Scientist: The target is the Cdc37 Hsp90 binding domain-containing protein from Rotaria socialis: MVGMIVLRVVQQNQLNLEKYGKCLDFDKSQQILEENIVLVCQEAYDYLVRWSINIAMDDDFVGMARVSNQALVIEFILKLIKNKKDGTIECTKAFFRRILTDGRYREDFRSEHHMLEQHINKRAQQQNGTVEAEDEKD

The starting nanobody, numbered sequentially along its chain, is: QVQLVESGGGLVQPGGRLRLSCAASGFDFDFYSMQWYRQSPGTERELVAAIRPISGRTDYGDSVKGRFTISRDNAKTTVYLEMNSLKPEDTATYYCSASDDSGEYWGRGTQVTVSS

The two are predicted to dock like this:
Amino acid sequence: MVGMIVLRVVQQNQLNLEKYGKCLDFDKSQQILEENIVLVCQEAYDYLVRWSINIAMDDDFVGMARVSNQALVIEFILKLIKNKKDGTIECTKAFFRRILTDGRYREDFRSEHHMLEQHINKRAQQQNGTVEAEDEKD
Amino acid sequence: QVQLVESGGGLVQPGGRLRLSCAASGFDFDFYSMQWYRQSPGTERELVAAIRPISGRTDYGDSVKGRFTISRDNAKTTVYLEMNSLKPEDTATYYCSASDDSGEYWGRGTQVTVSS
């Protein structure tokens, strides 16, 4: 089953994915992804976004910002892979080289991250509204 | 090695429309802001439109706001300029540009002439 195969990447690598998700430093983030290149995938992105939503539901917006930043990094490396003929490791290196050395690119990445944070906060509020409605019916 | 090739220019009547394209190669297009500039003889180049590489946020020169639209397709490494409600004042050579913190690349330009 395709869904079972996709979930196996997270199940088999969950400790490293969560270590990556909590990372504050682009240099360390690069090291973790290069040592665990299987994490550069859609399943890892989806896991980190869901985790960010759960963090935001608990009003931990600093933690949500941290984990959602790491999700966006994976998404953008995946976009580079789609657009280029280079492999995953080469696109990972290219992304980190650019984000570490180019202030305009970093500022634009931050702008996109802000939009993702707004989206995550909206989804967290919808989830909290659903939980409140269920409690009221009881 | 780096190439920015503009196309789609031409002669058009006032009120008309054109679509410019700029095909890019030889650099990592996904990492660059893309711009259209224009220049008439005896003047300095002026910014027409810009589009950011990640967010896709756009900026426009005051004289073209509401009439021109910049867009990009990163998979095709191409940037576009849709030009509507063209005026004689829009007559210029239009240049495609790619920029980052280190500098910029330029195309050779395509001529747009708006005349009766």

Colleague: All the structures and binding outcomes here are computed predictions, not measurements.

Scientist: Is the binder mutation S55→R something I'd regret ordering, binding-wise?

Colleague: Probably; predicted binding gets far worse. S55, in CDR2, hydrogen bonds to the target's D108 through both backbone and side chain. The mutant has no reliable pose. Arginine could pair with aspartate in principle, but is probably too long to replace this close contact.

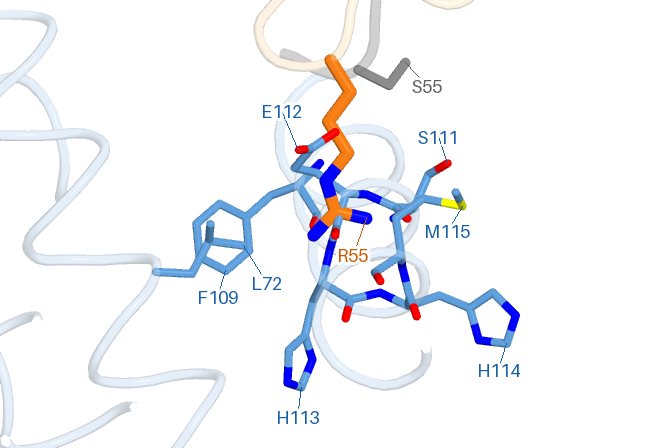
S55→R overlaid on the earlier pose near target S111, E112 and M115, with the old side chain gray, the new one orange and target residues blue. Only one of the repeated predictions is pictured each time, with dashes for its possible hydrogen bonds; some don't hold up in repeat predictions, and the text doesn't count them.

Scientist: Does D30→L/D100→M outperform the running best?

Colleague: No, it is predicted to underperform badly, with no convincing placement. In CDR1, D30 rests against target L80 and hydrogen bonds to N83; in CDR3, D100 forms a salt bridge with target R98. Hydrophobic side chains can make neither polar link, though either mutation could be responsible.

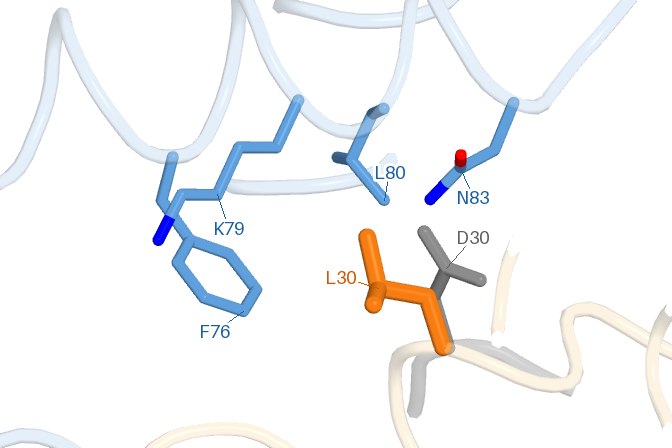
D30→L overlaid on the earlier pose beside target L80 and N83.

Scientist: Does I54→L reduce affinity for the target?

Colleague: No, it raises predicted affinity and becomes the running best. Both CDR2 side chains lie against target F76, Y105, D108, F109 and E112, so the partners alone don't explain it. Leucine's different branching may seat the binder better: its F31 gains a backbone hydrogen bond to target R98, although its D30 leaves target N83.

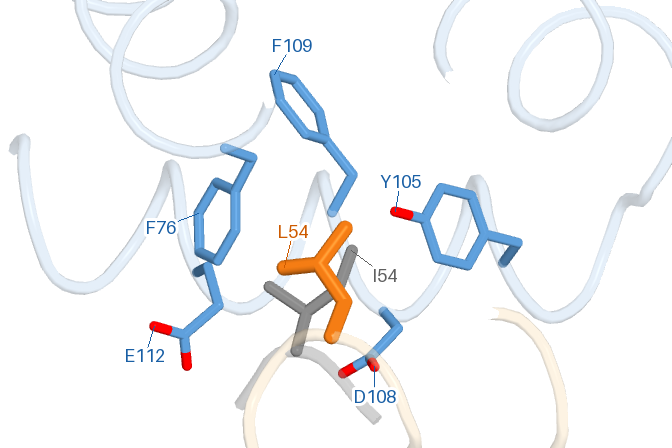
I54→L among target F76, Y105, D108, F109 and E112.

Scientist: Rank P53→A/G103→E against the running best: which binds more strongly?

Colleague: The mutant appears stronger in the prediction, so both mutations carry forward. In CDR2, alanine keeps proline's contact with target Y105. In CDR3, the binder's G103 only grazes target R104, and glutamate finds no stable partner. The contacts don't explain the gain, and neither mutation can be credited alone.

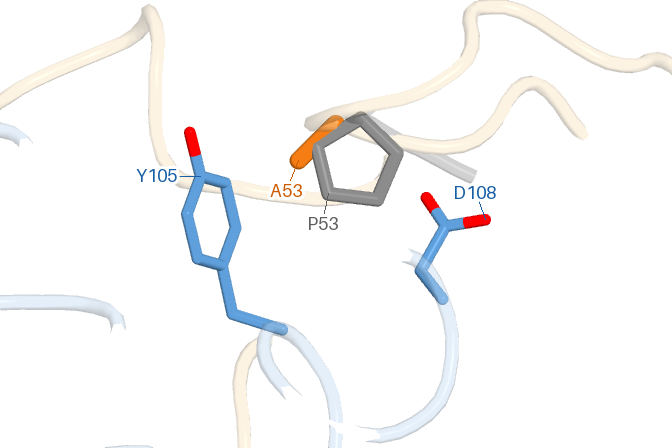
P53→A beside target Y105 and D108.

Scientist: Would I regret ordering S99→R/D101→I?

Colleague: Probably; modelled binding is far worse and the pose becomes uncertain. In CDR3, S99 hydrogen bonds to target R104, and D101 to the backbone of target G103. Arginine would bring like charges together, and isoleucine's side chain cannot hydrogen bond. Either could hurt.

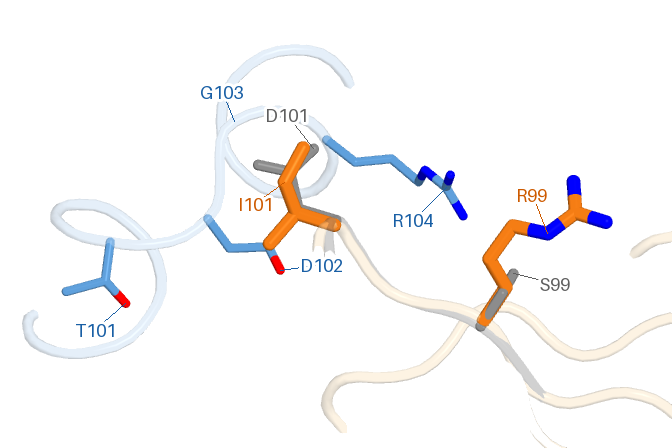
S99→R/D101→I overlaid on the earlier pose near target D102, G103 and R104.

Scientist: Does R52→Y/S99→Y beat the running best?

Colleague: No, it falls far behind in predicted binding, without a dependable pose. R52, in CDR2, makes a salt bridge with target D108 that tyrosine cannot. A ring replacing the small S99 may also crowd target R104.

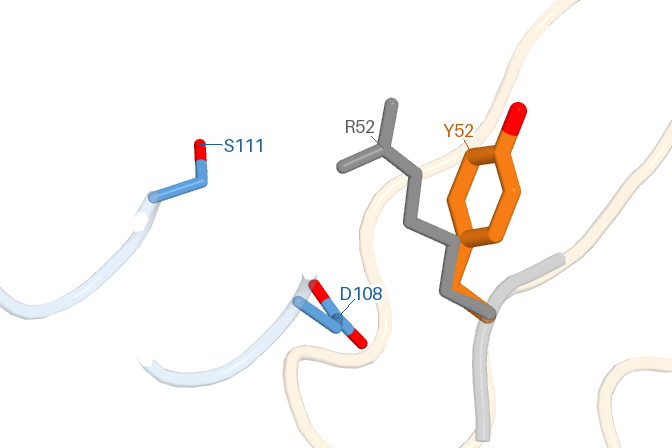
R52→Y overlaid on the earlier pose near target D108 and S111.

Scientist: Does F31→M/D101→Y lower affinity?

Colleague: Yes, predicted affinity drops sharply, and no clear binding mode remains. The binder's F31, in CDR1, nestles among target L80, A94, R98 and Y105, where flexible methionine may fit less well than a flat ring. Tyrosine at binder position 101 may also be too bulky for the target's turn around D102.

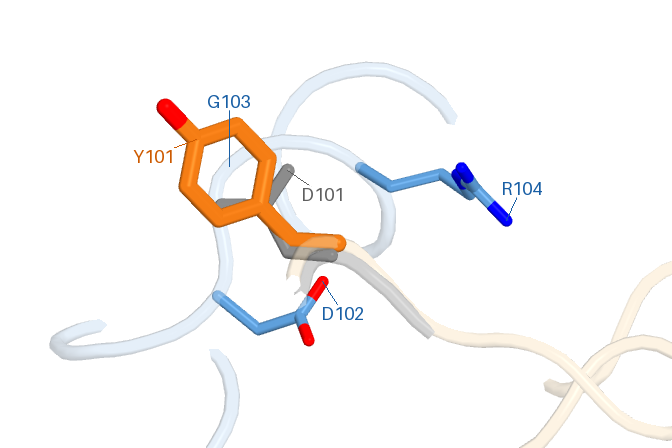
D101→Y overlaid on the earlier pose beside target D102, G103 and R104.

Scientist: Which binds more strongly, L54→A/D101→G or the running best?

Colleague: The running best, by a wide predicted margin; the mutant can't be placed with confidence. Alanine probably leaves a gap against target F76, Y105 and F109, while glycine removes the side chain that bonds to the target's G103 backbone. Their separate costs are unknown.

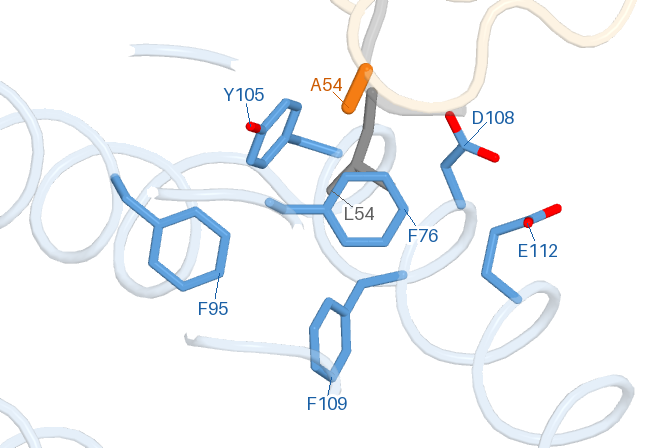
L54→A overlaid on the earlier pose among target F76, Y105 and F109.

Scientist: Is S99→E/D100→P an order I'd regret?

Colleague: Probably; computed binding is much worse, with no settled pose. Glutamate looks complementary to target R104, but may be too long for serine's place. Proline removes D100's salt bridge to target R98 and could distort the backbone that hydrogen bonds to R104.

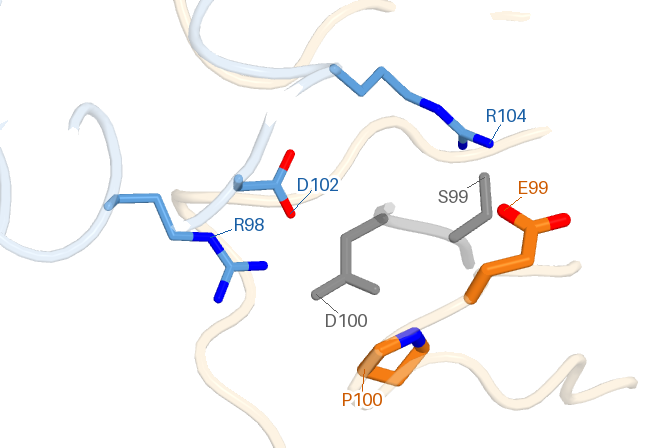
S99→E/D100→P overlaid on the earlier pose near target R98, D102 and R104.

Scientist: Does D30→F/L54→F outperform the running best?

Colleague: No, it is predicted to do far worse, and its placement is unreliable. In the running best, D30 forms a salt bridge with target K84, which phenylalanine cannot keep. A ring in place of L54 might also overfill the space beside target F76 and Y105.

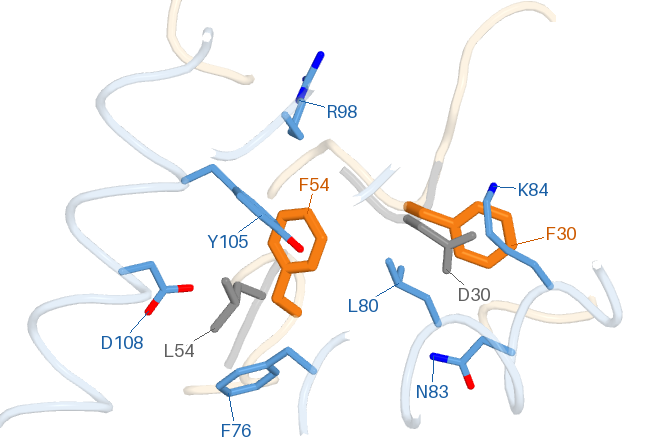
D30→F/L54→F overlaid on the earlier pose near target F76, L80, K84 and Y105.

Scientist: Does D28→Q reduce affinity?

Colleague: Yes, the predicted reduction is large, leaving no trustworthy pose. D28, in CDR1, also forms a salt bridge with target K84. Glutamine is polar but neutral, which suggests that negative charge matters here.

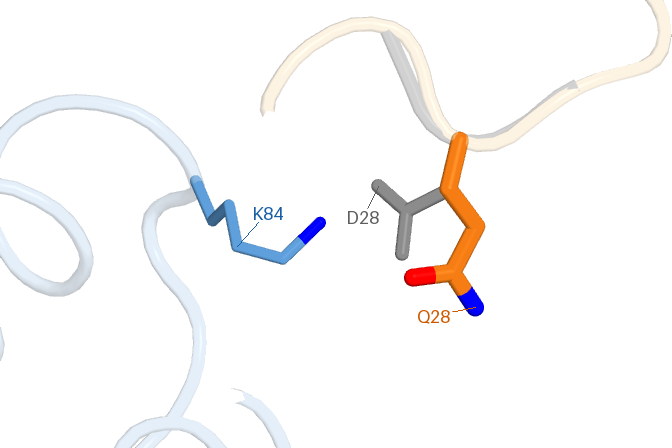
D28→Q overlaid on the earlier pose beside target K84.

Scientist: How does D28→E rank against the running best?

Colleague: They look equivalent in predicted binding, so D28 stays. The glutamate pairs with target R97 instead of K84, and the binder's D30 loses its K84 bridge too. This basic patch seems to accept either acid, through different partners.

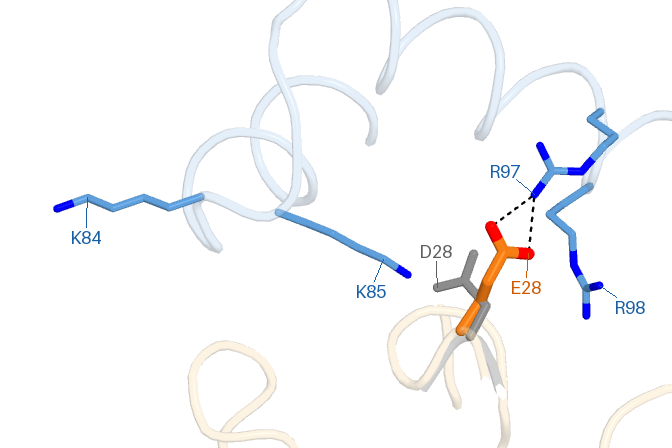
D28→E near target K84 and R97.

Scientist: Would I regret ordering D28→E/F31→L?

Colleague: Probably; predicted binding is far worse and the pose is unresolved. Since D28→E alone changes little, suspicion falls on F31→L, at least in this combination. Leucine is hydrophobic, but may not cover target L80, A94, R98 and Y105 as the ring does.

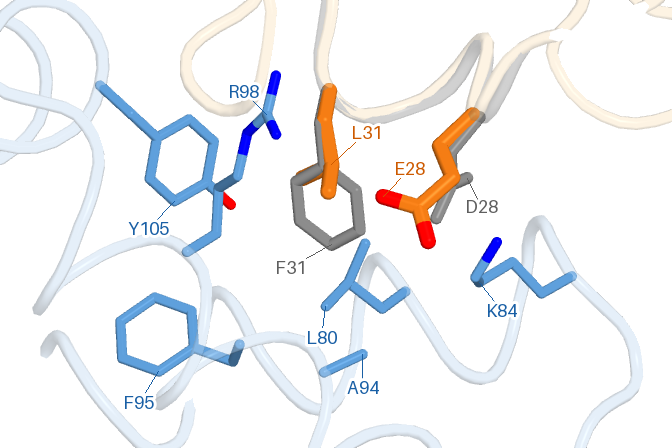
D28→E/F31→L overlaid on the earlier pose near target L80, K84, A94, R98 and Y105.

Scientist: Does D30→F/Y32→H do better than the running best?

Colleague: No, it is modelled as binding far worse, though it does keep a pose. F30 lies against target N83 and K84, giving up aspartate's salt bridge and its contact with L80. At CDR1 position 32, tyrosine and histidine both merely brush target R98. That points toward position 30 without isolating it.

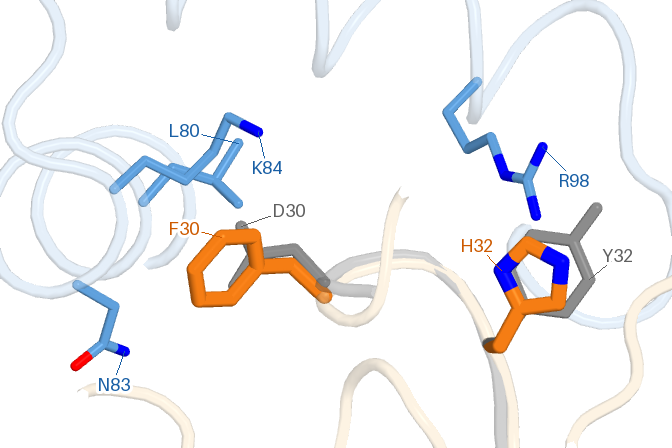
D30→F/Y32→H near target L80, N83, K84 and R98.

Scientist: Does S33→D/D100→T weaken binding?

Colleague: No, it strengthens predicted binding, and both mutations are kept. In CDR1, S33 hardly reaches target R104, whereas aspartate forms a salt bridge with it. T100 keeps the backbone hydrogen bond to R104 and gives up the R98 bridge, but also removes a negative charge near target D102. Either mutation may help, even as the binder's R52 loses its bridge to target D108.

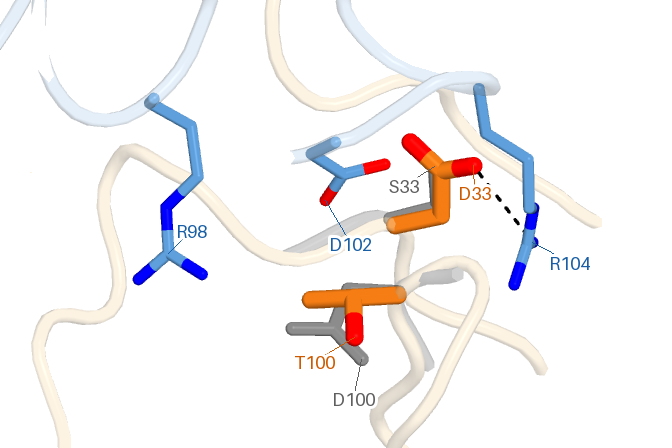
S33→D/D100→T near target R98, D102 and R104.

Scientist: Where does that leave the design?

Colleague: The overall best carries S33→D/P53→A/I54→L/D100→T/G103→E. It has a confidently modelled interface and is predicted to bind far better than the start: QVQLVESGGGLVQPGGRLRLSCAASGFDFDFYDMQWYRQSPGTERELVAAIRALSGRTDYGDSVKGRFTISRDNAKTTVYLEMNSLKPEDTATYYCSASTDSEEYWGRGTQVTVSS

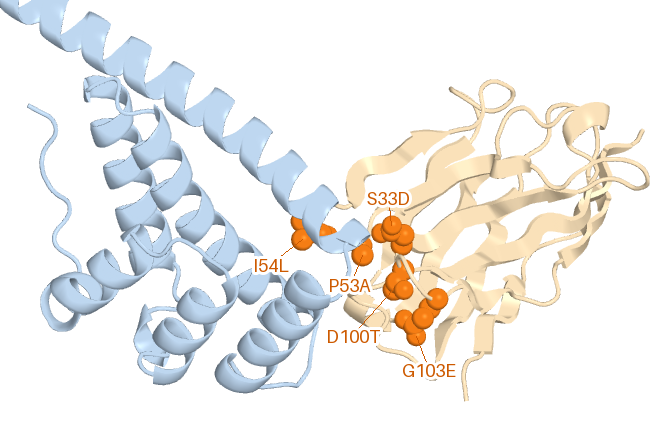
The final complex, with the target pale blue, the binder pale orange and side chains that differ from the start as orange spheres.

Scientist: So what does this target want from a binder?

Colleague: The predictions favor two hydrophobic anchors: an aromatic F31 against target L80, A94, F95, R98 and Y105, and a medium-sized L54 against target F76, Y105 and F109. Around them, they favor acids facing the target's basic residues: binder D28 and D30 at K84, D33 at R104, and E103, which reaches R98 in the final model.

They also favor short polar residues at close hydrogen bonds: binder S55 with target D108, S99 with target R104, and D101 with the target's G103 backbone. Binder position 100 can do without its charge, at least alongside D33.

They argue against neutralizing binder positions 28 or 30, lengthening 55 or 99, replacing F31 or D101, and much shrinking or enlarging L54. The warnings about S55→R and D28→Q rest on single mutations; the others are inferred from pairs and are less certain.